The starting design was a helical minibinder of 94 residues, modelled against transcription elongation factor 1 homolog from Laurasiatheria. Every structure and binding outcome described here was computed, and none was measured.

Target sequence: MELALGMVRRPADMGRRKSKRKPPPKKKMTGTLETQFTCPFCNHEKSCDVKMDRARNTGVISCTVCLEEFQTPITYLSEPVDVYSDWIDACEAANQ

Starting binder sequence: SLAMRRSLRLLRVVLRFMRENRELARRAGYNRLISIFTPEPGQPPDATYEEIIAGQERRMQAAIAEASPEEAAILREVWRRVRPQLLRYARENQ

The binder's first helix lay along a target helix, with L8, L11 and L15 gathered around the target's I88, and L15 also reaching Y84 and S85. Binder arginines formed salt bridges with a row of target acids: R9 with E92, R12 with D89 and E92, R19 with D82 and, from the second helix, R22 with E79 and D82 and R26 with E79. The third helix and the loop after it met the target around Q36 to T38, as well as at E79, V81 and Y84. All substitutions below are in the binder, and each mutant was made from and compared with the best design so far, called the working design.

## Mutant 1: R9F+R22I

R9F+R22I greatly reduced predicted binding. R9 had paired with the target's E92, and R22 with its E79 and D82, whereas the mutant could not be placed reliably. Neither phenylalanine nor isoleucine can balance a carboxylate, so lost charge pairing was a likely cause.

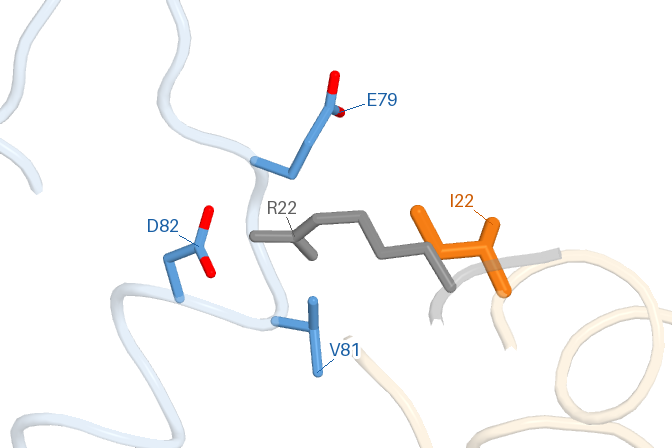
R22I is shown near the target's E79, V81 and D82, with the old side chain gray, the new one orange and target residues blue. Here and below, any dashes link polar atoms that lie close in one sampled model; some don't hold up in repeat predictions, and the text doesn't count them.

## Mutant 2: R19F+N31L

Predicted binding also fell sharply with R19F+N31L. Hydrophobic side chains replaced R19, which had bridged to the target's D82, and N31, which had rested against its Q36. No dependable pose emerged, and either change may have been a poor match for these polar partners.

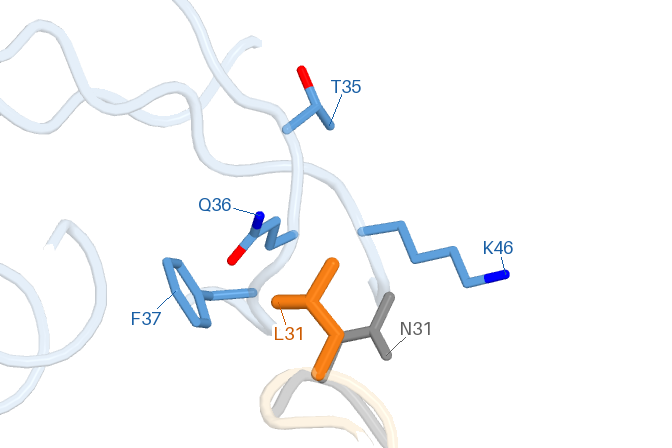
N31L, laid onto the earlier design's pose, is shown with the target's Q36, F37 and K46.

## Mutant 3: R9Y+R22K

With R9Y+R22K, predicted binding was much reduced, and the binder's position was again uncertain. Tyrosine removed the charge facing the target's E92. Lysine kept the charge facing E79 and D82, but it lacks arginine's broad guanidinium group and may have spanned those acids less well.

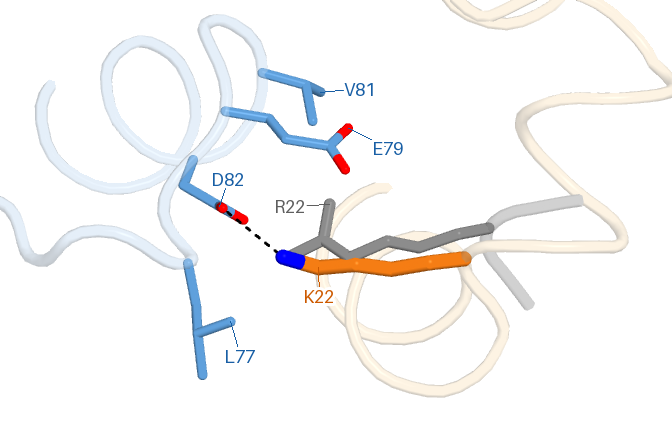
R22K is shown with the target's E79, V81 and D82.

## Mutant 4: R5K+Y89F

R5K+Y89F improved predicted binding and became the working design. R5 had grazed the target's E92 and N95, K5 grazed only N95, and position 89, in the fifth helix, made no lasting target contact in either form. These contacts did not explain the gain.

Elsewhere, the binder's S35 gained a hydrogen bond to the target's T38, and the binder's P39 settled against the target's P40. The binder's N31 left Q36 and now lay against F37, hydrogen bonding to the target's T38 backbone and, through its own backbone, to E34. Better seating along this loop may have helped.

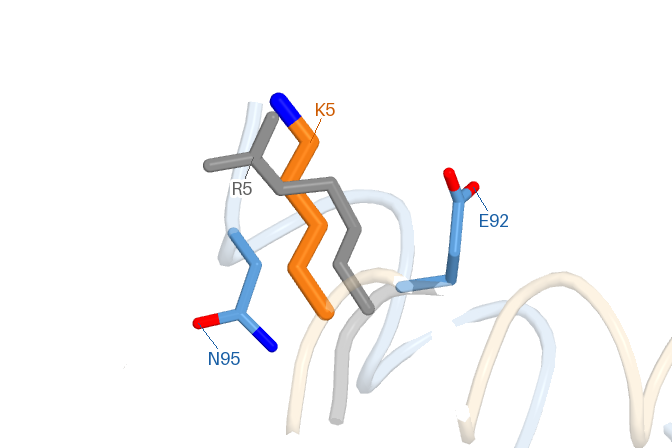
R5K is shown with the target's E92 and N95.

## Mutant 5: L15V+R22K

A large reduction in predicted binding followed L15V+R22K, which yielded no trustworthy pose. L15 had fitted against the target's Y84, S85 and I88, and the shorter valine may have left a gap. Lysine again replaced the arginine facing E79 and D82, so the two effects could not be separated.

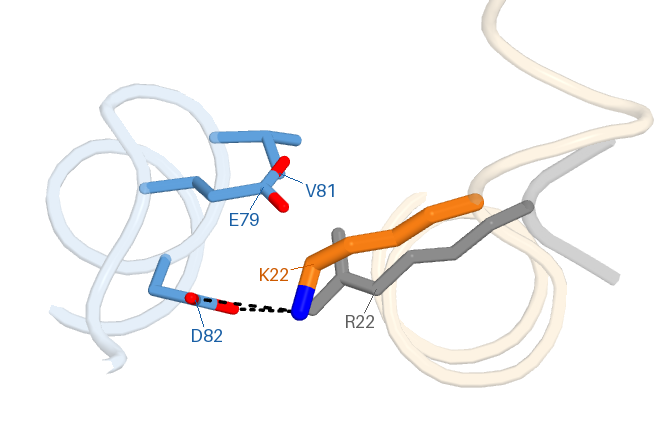
R22K is shown beside the target's E79, V81 and D82.

## Mutant 6: M4V+N31M

M4V+N31M strongly reduced predicted binding. V4 lost the faint contact of M4 with the target's P40. M31 lay against the target's Q36 and K46, giving up asparagine's contacts with E34, F37 and T38. The binder's S35 also lost its hydrogen bond, and R12 its salt bridge to E92. Methionine has no amide, which plausibly loosened the hold on the target loop.

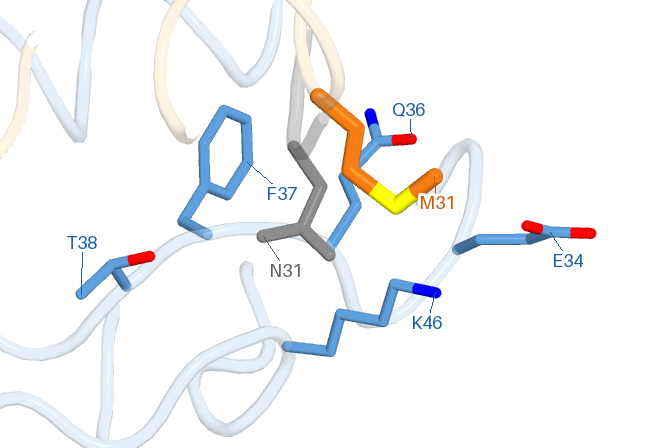
N31M is shown with the target's E34, Q36, F37, T38 and K46.

## Mutant 7: K5T+R12P

Predicted binding was far lower for K5T+R12P, and the pose shifted. T5 lost a marginal contact with the target's N95. P12 still touched the target's I88 but lacked arginine's salt bridges to D89 and E92. Proline also tends to disrupt helices, so both charge and shape may have suffered.

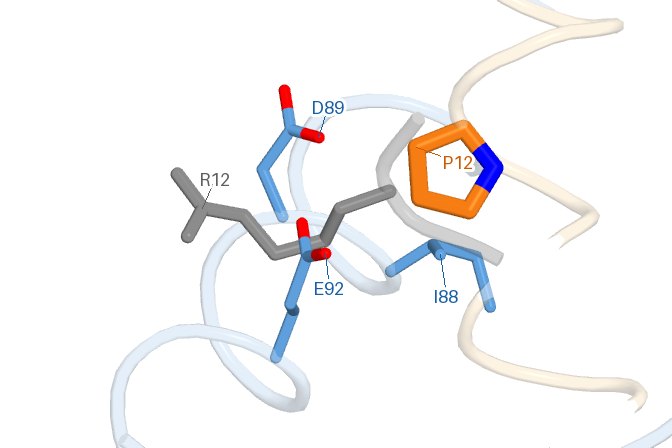
R12P is shown with the target's I88, D89 and E92.

## Mutant 8: R26E+N31R

The pair R26E+N31R reduced predicted binding by a wide margin. E26 put a negative charge close to the target's E79, presumably turning attraction into repulsion. R31 hydrogen bonded to the target's Q36 but abandoned asparagine's contacts with E34, F37 and T38. The binder's Y30 lost its hydrogen bond to E79, and S35 and P39 lost their loop contacts.

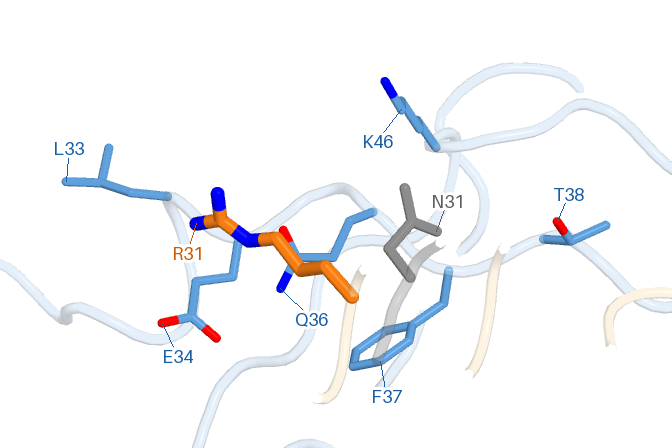
N31R is shown with the target's E34, Q36, F37 and T38.

## Mutant 9: K5R+L11F

For K5R+L11F, predicted binding was greatly reduced. The restored R5 brushed the target's E92 instead of N95, while F11 kept leucine's contact with I88 and added Y84. However, the binder's R9 lost its salt bridge to E92, and the loop contacts of S35 and P39 disappeared. The larger ring may have unsettled the fit, although the reversion could also have contributed.

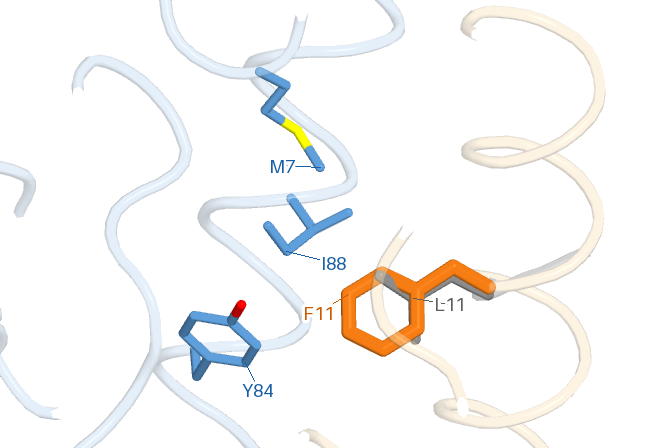
L11F is shown with the target's Y84 and I88, the old binder laid onto the new pose.

## Mutant 10: R22Y+I34L

R22Y+I34L caused a steep drop in predicted binding and left the placement unresolved. Tyrosine could not reproduce the salt bridges of R22 with the target's E79 and D82. I34 had nestled against the target's F37 and Y84, where leucine, though equally hydrophobic, would present a different shape.

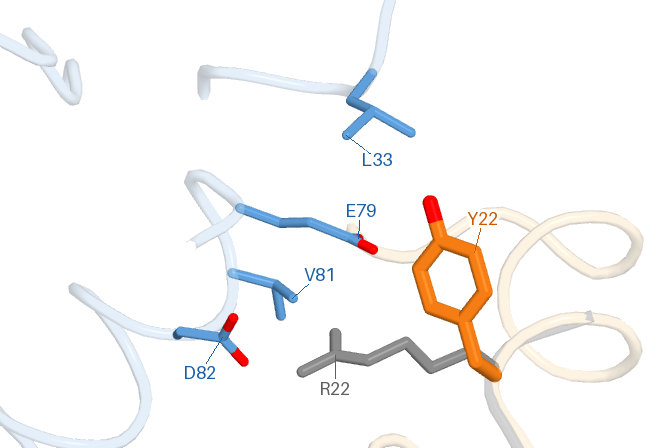
R22Y, laid onto the earlier design's pose, is shown with the target's E79, V81 and D82.

## Mutant 11: R12H+Y30E

Predicted binding was heavily reduced by R12H+Y30E, with no reliable pose. Histidine is shorter than arginine and mostly uncharged, probably a weak partner for the target's D89 and E92. Y30 had hydrogen bonded to the target's E79 and covered V81, so glutamate there risked both repulsion and charge burial.

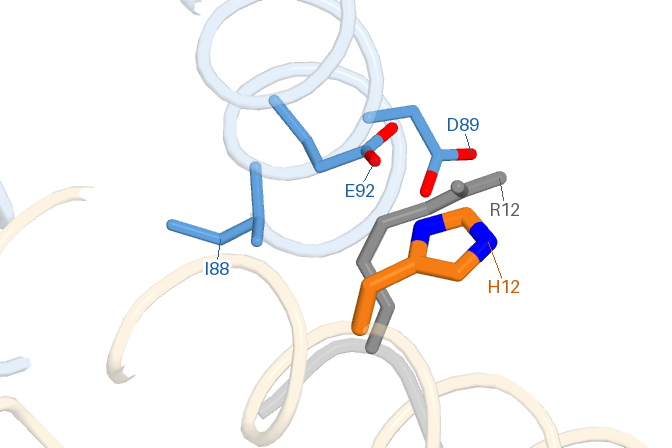
R12H is shown with the target's I88, D89 and E92.

## Mutant 12: R22H+N31G

Under R22H+N31G, predicted binding again fell a long way. H22 no longer held the target's E79 or D82, and G31 only skimmed its L33, Q36 and F37, without asparagine's hydrogen bonds. The binder's R26 and Y30 also lost their bonds to E79, suggesting that the polar network around this acid had come apart.

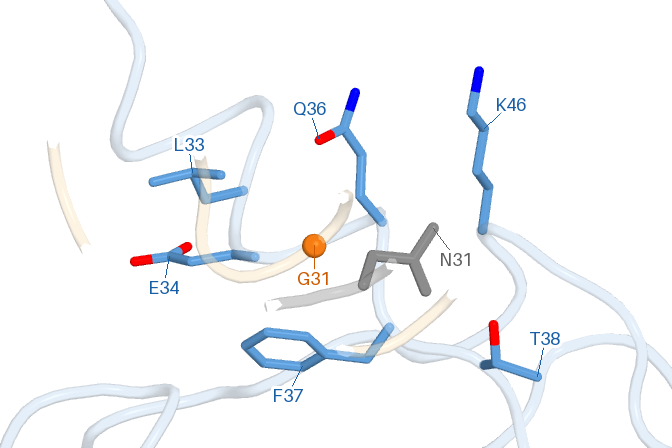
N31G is shown with the target's L33, E34, Q36, F37 and T38.

## Mutant 13: L11M+M18N

L11M+M18N left predicted binding much reduced. M11 touched the target's I88 as leucine had, and N18 lost only a slight contact with V81. Further away, the binder's S35 switched from the target's T38 to E45, and P39 left P40. The local changes hardly explained so large a loss, though asparagine may have weakened the first helix.

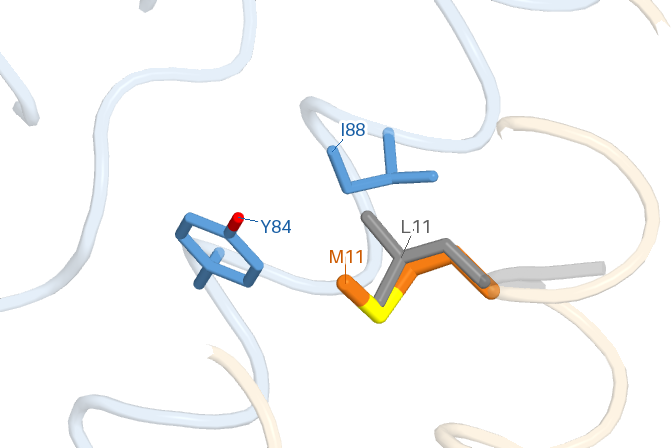
L11M is shown with the target's Y84 and I88.

## Mutant 14: Y30N+S35T

Predicted binding was improved by Y30N+S35T, and both substitutions entered the working design. N30 kept the backbone hydrogen bond to the target's E34 and the contact with V81, but lost tyrosine's bond to E79. T35 hydrogen bonded to the target's T38, as serine had. The smaller residue at 30 or the more constrained hydroxyl at 35 may have eased the fit. The binder's R19 gained a salt bridge to D86, but this had also appeared in several poorer mutants and could not alone account for the gain.

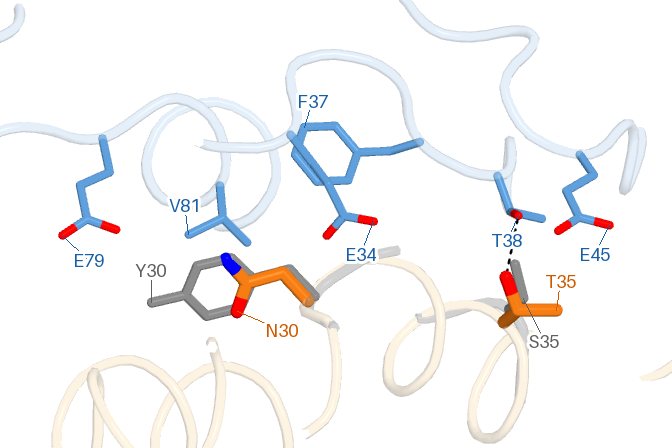
Y30N and S35T are shown with the target's E34, T38, E79 and V81.

## Mutant 15: R12F+N31Y

R12F+N31Y severely reduced predicted binding, and no convincing pose was found. Phenylalanine removed the charge that had paired with the target's D89 and E92. Tyrosine was probably ill suited to the snug position of N31 against the target's F37 and T38 backbone.

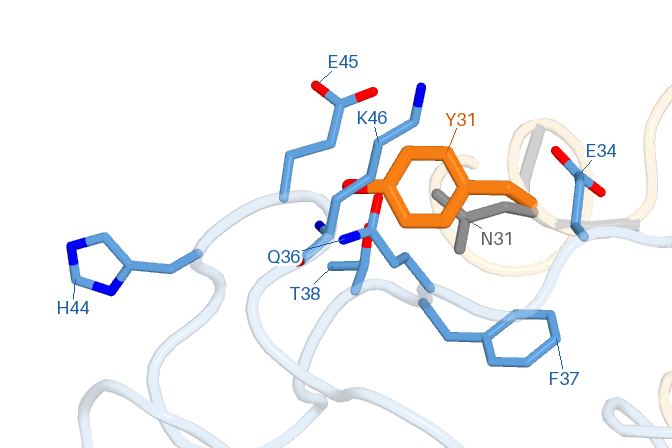
N31Y, laid onto the earlier design's pose, is shown with the target's E34, Q36, F37 and T38.

## Mutant 16: K5Q+T38F

With K5Q+T38F, predicted binding was reduced. Q5 hydrogen bonded to the backbone of the target's N95, which lysine had only brushed. The binder's F38 pressed against the target's T38, C39, P40 and N43, where threonine had made light contact. Yet the binder's N31 lost its hold on F37, and both N31 and T35 lost their hydrogen bonds to the target's T38. The ring may have wedged the third helix away from the loop.

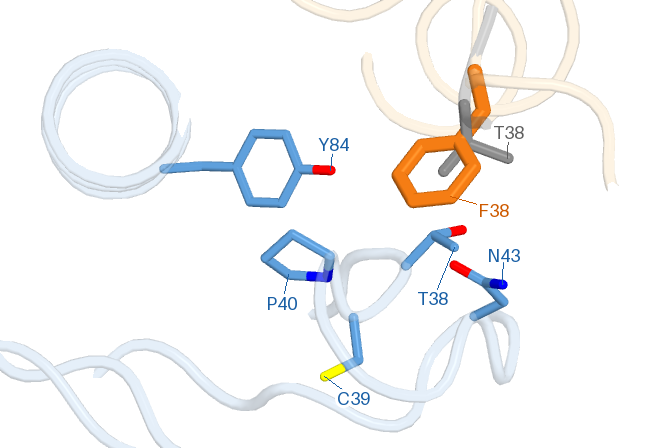
T38F is shown with the target's T38, C39, P40 and N43.

## The resulting design

The best design overall was mutant 14, carrying R5K+Y30N+S35T+Y89F. Its predicted binding was greatly improved over the start, and its interface was modelled with confidence.

Final binder sequence: SLAMKRSLRLLRVVLRFMRENRELARRAGNNRLITIFTPEPGQPPDATYEEIIAGQERRMQAAIAEASPEEAAILREVWRRVRPQLLRFARENQ

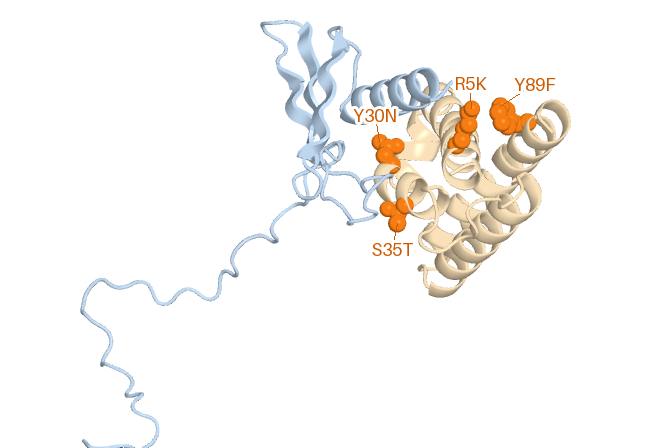
The whole final complex is shown with the target pale blue, the binder pale orange and the side chains that differ from the start as orange spheres.

Because substitutions came in pairs, preferences at single positions remained inferences. The predictions favored arginines at binder positions 9, 12, 19, 22 and 26, facing the target's E79, D82, D86, D89 and E92. Every mutant that replaced one fared much worse, even with lysine at 22. They also favored aliphatic side chains on the target's hydrophobic patch, with L11 and L15 against I88 and I34 against F37 and Y84.

Along the target loop from E34 to N43, the predictions favored compact polar residues, namely asparagine at 31, a hydroxyl at 35 and the N30 and T35 combination, followed by P39 against the target's P40. They argued against acids near the target's E79, proline within the first helix, any tested replacement of N31, and aromatic bulk at binder positions 11 or 38, where added contact came with lost polar bonds elsewhere.